# Designing a minibinder against a bacterial MobA-like NTP transferase domain

The target is a bacterial protein containing a MobA-like NTP transferase domain, and the sequence used here may cover just one domain of it.

Target sequence: MRIGAIILAAGEGKRLNGRIKALIQIGSVTFLDKAISLLDSPEICERIVVLGYKADEVKRALTFSNVSIAINDFWKNGMTSSLKVGTSNLSKNLDGFMVMPVDLPLLKKETLIKTLETFQKDSSKIVRPRYRKIPGHPVIFPIEFVEKIIELDDNLEPNTILKRSIDRVKYFDTDQSCVKDLDTEVELDLIL

Starting binder, 64 residues: MGLKYMENFKDYLVKRNKDWEKKAKAIQEIEKKAKKFSKEEKKIFYKALILYYRLRRKDFEKEQ

The two are predicted to dock like this:
Amino acid sequence: MRIGAIILAAGEGKRLNGRIKALIQIGSVTFLDKAISLLDSPEICERIVVLGYKADEVKRALTFSNVSIAINDFWKNGMTSSLKVGTSNLSKNLDGFMVMPVDLPLLKKETLIKTLETFQKDSSKIVRPRYRKIPGHPVIFPIEFVEKIIELDDNLEPNTILKRSIDRVKYFDTDQSCVKDLDTEVELDLIL
Amino acid sequence: MGLKYMENFKDYLVKRNKDWEKKAKAIQEIEKKAKKFSKEEKKIFYKALILYYRLRRKDFEKEQ
Repeated sequence: MRIGAIILAAGEGKRLNGRIKALIQIGSVTFLDKAISLLDSPEICERIVVLGYKADEVKRALTFSNVSIAINDFWKNGMTSSLKVGTSNLSKNLDGFMVMPVDLPLLKKETLIKTLETFQKDSSKIVRPRYRKIPGHPVIFPIEFVEKIIELDDNLEPNTILKRSIDRVKYFDTDQSCVKDLDTEVELDLIL
Repeated sequence: MGLKYMENFKDYLVKRNKDWEKKAKAIQEIEKKAKKFSKEEKKIFYKALILYYRLRRKDFEKEQ
């Protein structure tokens, strides 16, 4: 099984007093580096980091060499624009692609592994973790969904594809870390 | 609009000039009109976007 991972790191940390969200640290490790290290699995054959807000600064802070960097000039439009950039840069011969936001720094390796295992059992389905009916990340899409991503209006979230493809979505239940995004000073203070 | 217009837009986006801000603005303006495009025009437009994102990535990597 061959998966291309797309790491969404293009966003501005508006509620973080202008801090670069991807470079926020927990225990001296950045959100971005935590996401990259989590994706160290044999099924994941490439890792594309999509940058936007302060892309040069994020690139200079990057400590891993086993990633590709793509630039999203439309980062203000939201997650869909970054996903279009990531999927456009995927290599050939993939079975699917994984969507990994950087703002879930508490995400567990067990959740990543179960996402990959669930997709391997039926690679015709979108696989998504869930906590108490709240859908989370990472998400794996079968590779044929690249065209649907490219064609999605930037004003619509990628969840629109899941709503249009309900019979193609496989959920599995897991812990809160798959939905726990950290994007305000208050949320960060509660962890630190 | 027409197929020739969309082919000219594709050619503009894949030009080797580094006028990325103008190109991004042009993409945003064209997207506002996307509902008016024929099936064939949309196909050319989406292919142009993919090429643009790949060129943009290669240019960013060269700016080391």

The site on the target combines a strand (S68 to I71), a loop carrying D73 and F74, and nearby helical residues including K59, K84, S88 and I150. The binder meets it with helices 2 and 3. All structures and binding changes here come from computational prediction, with nothing measured. Each variant is built on the best design so far, called the template.

## I27V/I50V/F60Y

I27V/I50V/F60Y is predicted to bind more tightly than the starting design. On helix 2, V27 keeps isoleucine's contact with target F74. On helix 3, V50 still touches target S88 and adds I150. Y60 gives up target A55 but stays against K59, I69 and I71, and its hydroxyl allows a hydrogen bond to target D56. That bond is a plausible contributor, though no edit is isolated. All three enter the template.

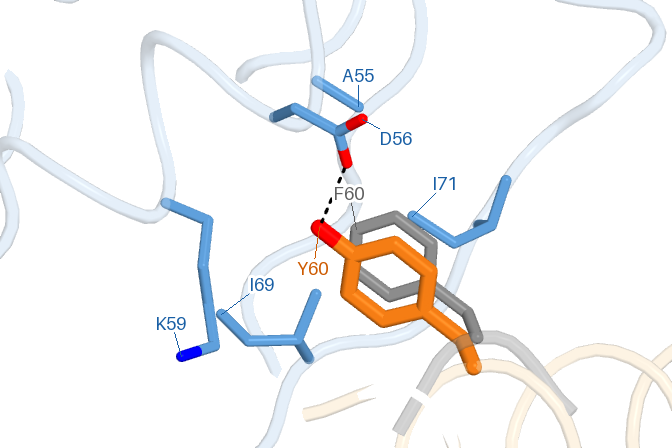
F60Y beside target A55, D56, K59, I69 and I71, with the old side chain gray, the new one orange and target residues blue. Here and below, any dashes link polar atoms that lie close in one sampled model; only those that persist from model to model count as bonds in the text.

## V27L/Y60F

Predicted affinity falls with V27L/Y60F. L27 touches target F74 as valine does, and F60 keeps the ring contacts but cannot hydrogen-bond to target D56. This fits a useful role for the hydroxyl, although leucine's different shape may also count. The template stands.

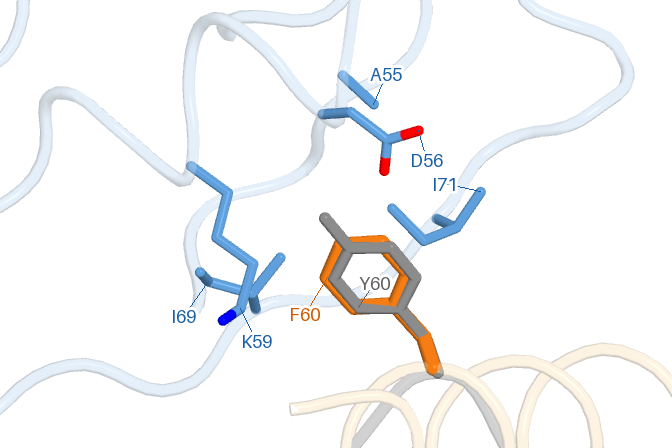
Y60F with target A55, D56, K59, I69 and I71.

## Y52S/Y60L

Y52S/Y60L underperforms badly in silico. In the template, Y52 on helix 3 hydrogen-bonds to target D73 and rests against F74, while Y60 bonds to target D56. Serine is probably too short to do the first job, and leucine has no hydroxyl for the second. The variant cannot be placed reliably on the target, so here and in similar cases, explanations are inferred from the template's contacts.

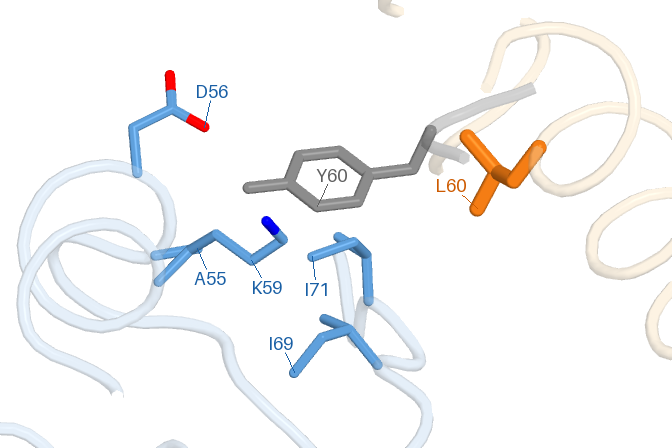
Y60L overlaid on the template's pose, near target D56, K59, I69 and I71.

## I30F/R57A

I30F/R57A is predicted to be helpful. Position 30 on helix 2 makes no lasting target contact with either side chain. On helix 3, alanine sacrifices R57's hydrogen bonds to target S68 and N89, keeping only the contact with A70, while binder E61 gains a hydrogen bond to the backbone of target I69. Perhaps the smaller residue lets the helix settle against the strand. Both edits are carried forward.

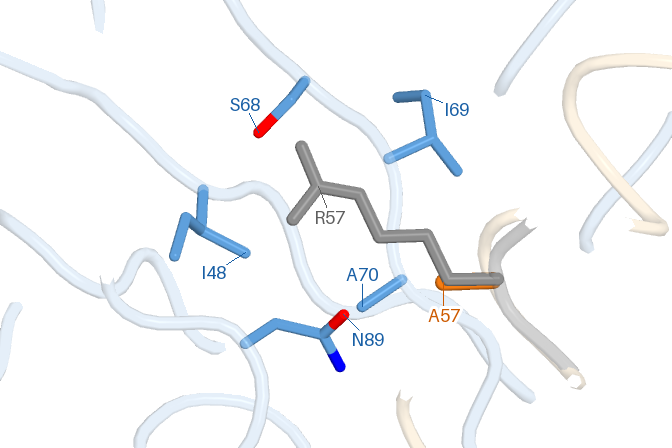
R57A with target S68, I69, A70 and N89.

## A24F/R54K/R56M

Predicted affinity drops sharply for A24F/R54K/R56M, and its binding mode is uncertain. On helix 3, R56 lies against target I71 and forms a salt bridge with D73, which neutral methionine cannot do. Lysine may not reproduce R54's hydrogen bond to the backbone of target S88. On helix 2, phenylalanine could crowd the spot where A24 meets target F74.

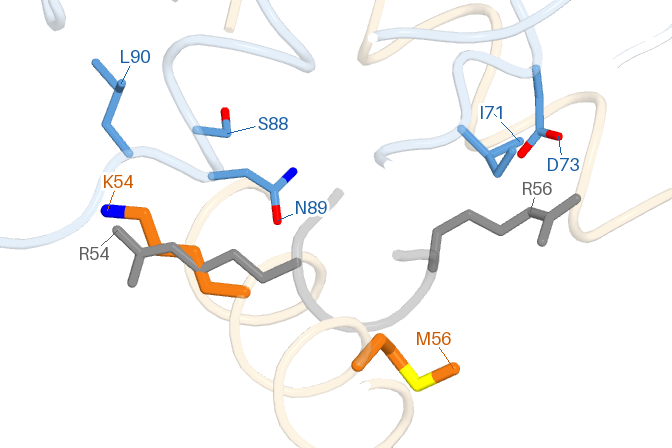
R56M and R54K superimposed on the template's pose, with target I71, D73, S88 and N89.

## E31I/Y46A

E31I/Y46A is predicted to be very harmful, and no dependable complex emerges. E31 on helix 2 has mixed surroundings: it forms a salt bridge with target K84 but sits near the like charge of D154. Isoleucine removes both effects, while alanine strips away the helix 3 ring that covers target I150 and E151. In this template, the combined loss may be too much.

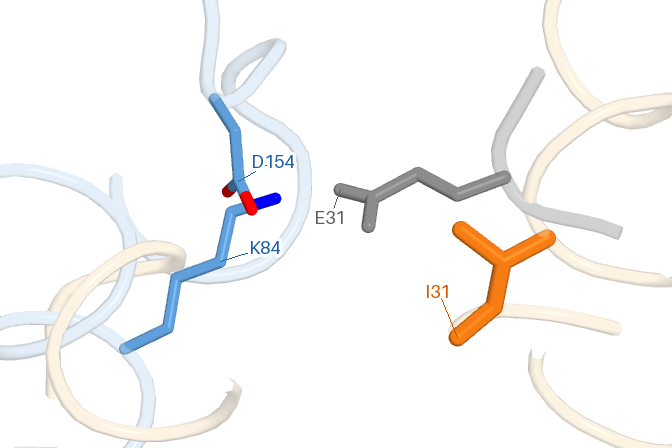
E31I placed on the template's pose, next to target K84 and D154.

## Y46W/Y53F

Y46W/Y53F is predicted to bind far more weakly, with no clear position on the target. Y53 occupies the middle of helix 3's binding face, touching target F74, K84, V85 and S88. Its hydrogen bond to target N89 uses the binder's backbone, so losing the hydroxyl is no obvious explanation. Tryptophan may be too bulky beside target I150 and E151, but the two edits cannot be separated.

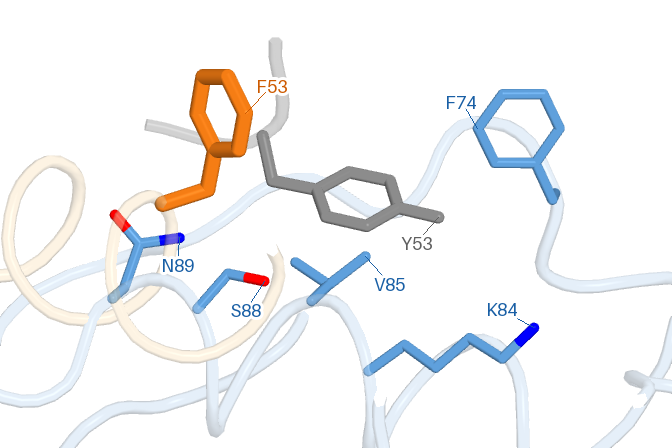
Y53F overlaid on the template's pose, among target F74, K84, V85, S88 and N89.

## Q28E/Y52F/R54S/E61K

In silico, Q28E/Y52F/R54S/E61K underperforms by a wide margin, and its placement is unreliable. F52 cannot hydrogen-bond to target D73, while S54 and K61 put the bonds to the target backbone at S88 and I69 at risk. Q28E adds a negative charge on helix 2, beside target F74. Any of these could contribute.

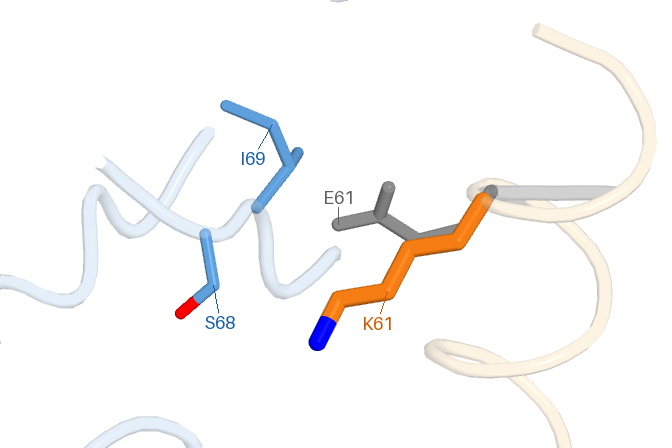
E61K laid onto the template's pose, by target S68 and I69.

## R16P/E31I/Y46A/V50N

Predicted affinity rises with R16P/E31I/Y46A/V50N. I31 trades the salt bridge with target K84 for contacts with F74 and D154, removing the like-charge clash. A46 keeps target I150 but loses E151, and N50 replaces valine's nonpolar contacts with a hydrogen bond to target S88. Nearby, binder Q28 gains a hydrogen bond to target N77 and Y53 reaches target I150, while R54 now touches target S88 without bonding to its backbone.

E31I/Y46A alone is predicted to be very harmful, so the difference lies with V50N, R16P or both. N50 offers a direct explanation, but P16, in a loop with no stable target contact, could influence the fold. All four join the template.

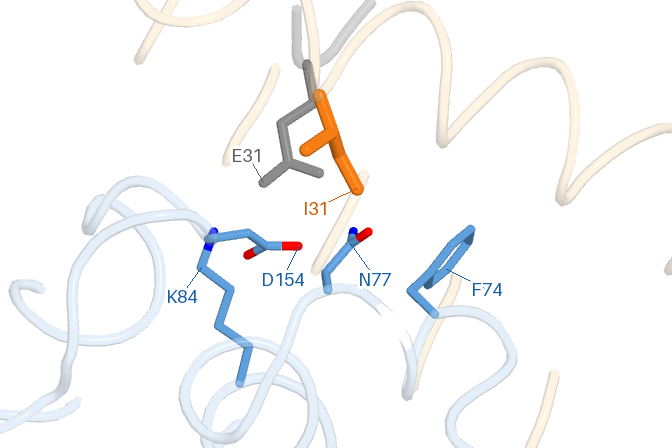
E31I with target F74, N77, K84 and D154.

## A26K/S38T/L51A

A26K/S38T/L51A is predicted to be strongly harmful, leaving the complex poorly defined. Contacts do not explain this, since none of these positions (in helix 2, a loop and helix 3, respectively) steadily touches the target. Shortening L51 might loosen the binder's own core.

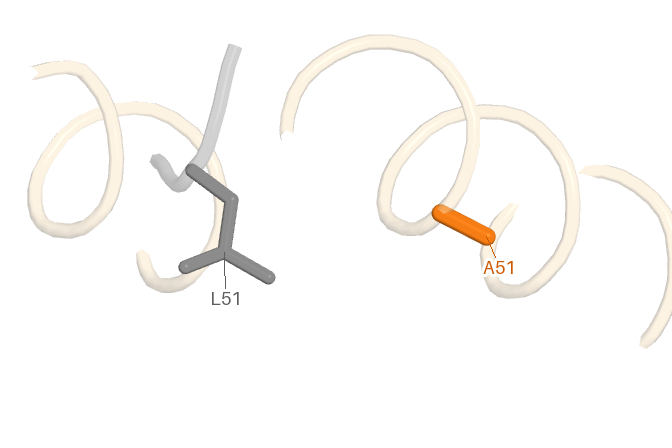
L51A on the template's pose, with no target residue near enough to draw.

## K15S/A46Y/Y60F/Q64N

K15S/A46Y/Y60F/Q64N is predicted to bind more weakly. Y46 adds a contact with target E147 and a hydrogen bond to E151, and binder K42 forms a salt bridge with that same glutamate. Terminal N64 touches target D56, while loop residue S15 stays clear of the target.

However, the binder shifts. V27 leaves target F74, A24 leaves target D73, and Q28 loses its bond to target N77. F60 also lacks the bond to target D56. The new contacts apparently do not repay these losses, and the template is unchanged.

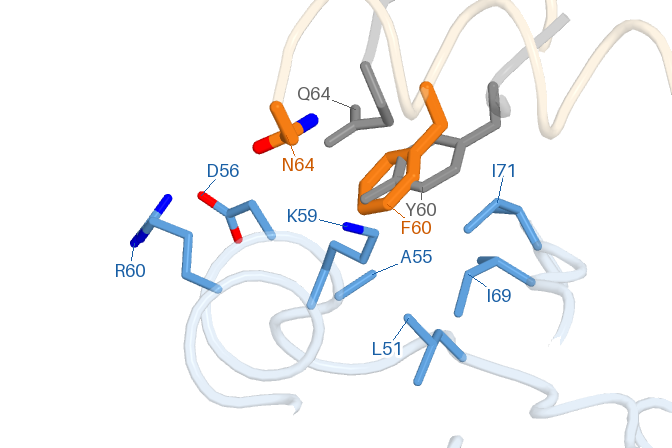
Y60F and Q64N with target A55, D56, K59, I69 and I71.

## K22A/K35P

With K22A/K35P, predicted affinity falls steeply and no trustworthy arrangement is found. Both positions lie in helix 2. K22 has no steady target partner, but K35 forms a salt bridge with target D153. Proline removes that charge and, lacking a backbone NH, may disturb the helix.

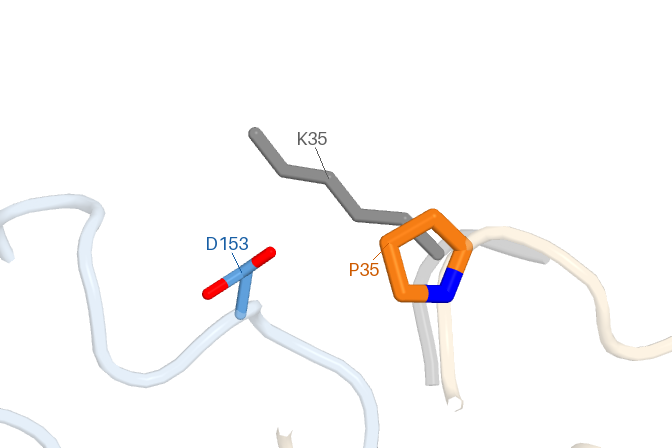
K35P superimposed on the template's pose, beside target D153.

## K35P/L51A/E63S

K35P/L51A/E63S underperforms severely in silico, again without a well-defined complex. The salt bridge to target D153 cannot form, while binder L51 and E63 on helix 3 have no regular target contacts to lose. K35P and L51A each recur from a heavily penalized variant, so both are suspect, but neither is tested alone.

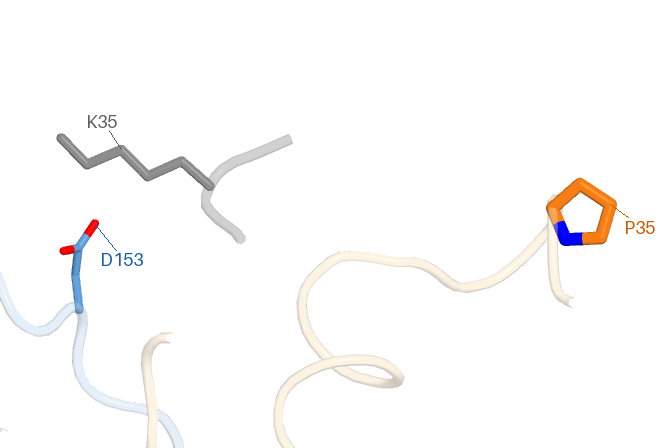
K35P overlaid on the template's pose, near target D153.

## A24M/A57G/E61M

A24M/A57G/E61M is predicted to bind much more weakly, and where it sits is unclear. Methionine may overfill A24's space against target D73 and F74, as phenylalanine may. Glycine removes the methyl group touching target A70 and tends to destabilize helices. M61 lacks the carboxylate that bonds to the backbone of target I69.

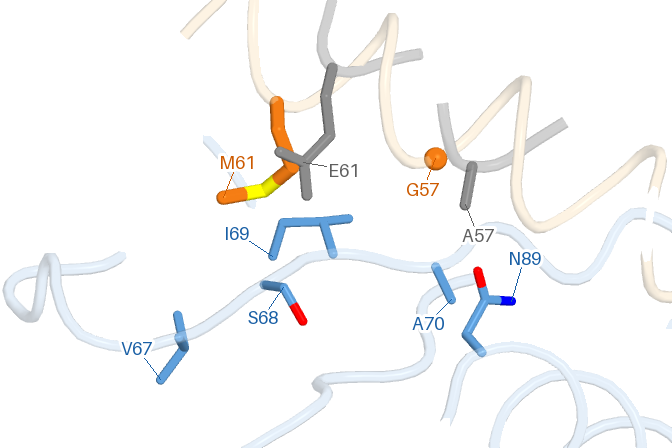
E61M and A57G laid onto the template's pose, along target S68, I69, A70 and N89.

## R56A/A57K

R56A/A57K is predicted to do major harm and yields no convincing complex. A56 can neither form the salt bridge with target D73 nor offer arginine's long surface to I71. K57 puts a long side chain back beside target A70. Since earlier templates accommodate arginine there, losing R56 seems the likelier cause.

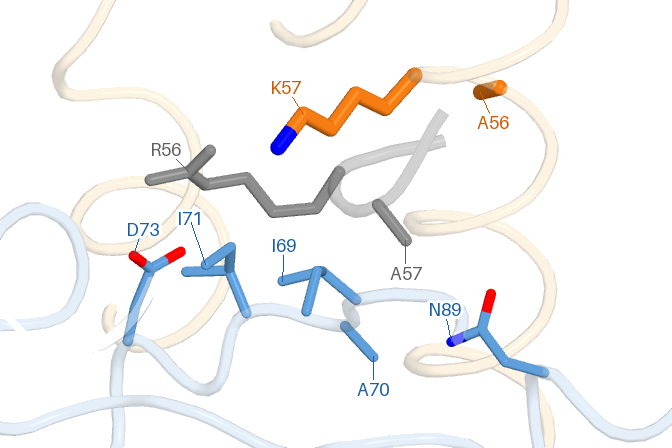
A57K and R56A on the template's pose, with target I69, A70, I71, D73 and N89.

## V27L/Q28L/R54E/E61A

Predicted affinity is far lower for V27L/Q28L/R54E/E61A, whose docking is uncertain. L28 cannot hydrogen-bond to target N77, and A61 cannot bond to the backbone of target I69. R54E reverses the charge next to target S88, and L27 changes the shape facing F74. Several small losses may add up.

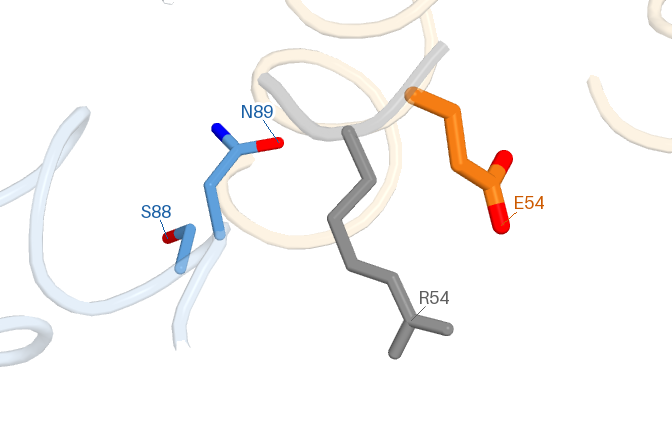
R54E placed on the template's pose, by target S88 and N89.

## I31K/A46Y/Y60F

I31K/A46Y/Y60F underperforms heavily in silico. K31 gains a salt bridge with target D154 but loses F74, and the bridge from binder K35 to target D153 disappears. Y46 adds target E151, and binder R54 bonds to the target backbone at S88 and L90. Meanwhile F60 forfeits the bond to target D56, and A24 loses target D73. The lost contacts appear to matter more than their replacements.

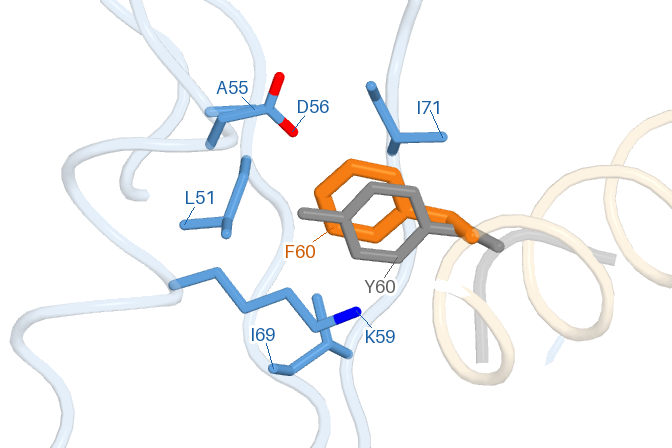
Y60F with target A55, D56, K59, I69 and I71.

## Q28E/I31K/N50T

Q28E/I31K/N50T is predicted to be harmful. K31 again exchanges target F74 for a salt bridge with D154, and binder K35 again loses target D153. E28 keeps the bond to target N77 but brings a like charge near D154. T50 touches target S88 without asparagine's hydrogen bond, and A46 loses target I150. Binder R54 regains its bond to the backbone of target S88, evidently too little to compensate. The template stays.

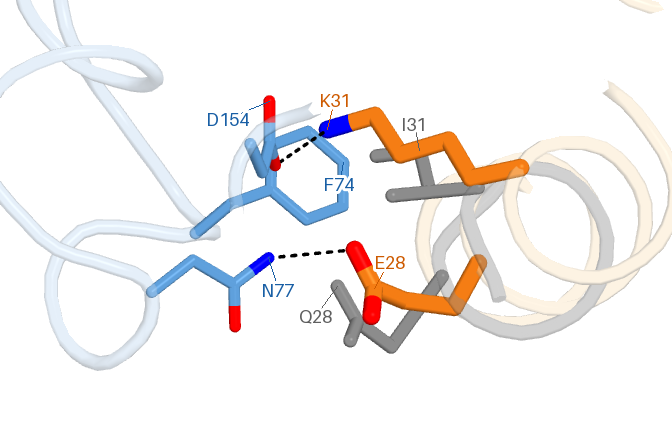
I31K and Q28E with target F74, N77 and D154.

## What this target wants from a binder

The best design is the template produced by R16P/E31I/Y46A/V50N. Relative to the start, it carries R16P/I27V/I30F/E31I/Y46A/I50N/R57A/F60Y and is predicted to bind far more tightly, with a confidently modelled interface.

Final sequence: MGLKYMENFKDYLVKPNKDWEKKAKAVQEFIKKAKKFSKEEKKIFAKALNLYYRLRAKDYEKEQ

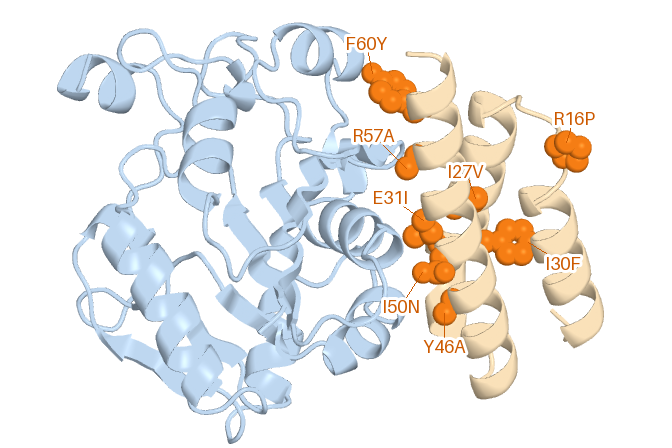
The whole final complex, with the target pale blue, the binder pale orange and side chains that differ from the start as orange spheres.

The predictions favor surrounding target F74 with compact nonpolar side chains at binder positions 24, 27 and 31, together with Q28 and the rings of Y52 and Y53. Binder Y53 also spans the target's helical surface from K84 to I150.

Around that center, they favor well-placed polar partners. Binder Y52 and R56 engage target D73, and binder K35 pairs with target D153. The binder's Q28, N50, Y60 and E61 hydrogen-bond to the target's N77, S88, D56 and I69 backbone, respectively. Alanine suffices at binder position 57, and at 46 when P16 and N50 accompany it. R54, beside target S88, is worth keeping.

The predictions argue against bulk at binder position 24, lysine at 31, proline at 35, shortening L51, and removing the charge at 56 or the hydroxyls at 52 and 60. Every variant combines edits, so these preferences are inferences that may depend on the rest of the sequence.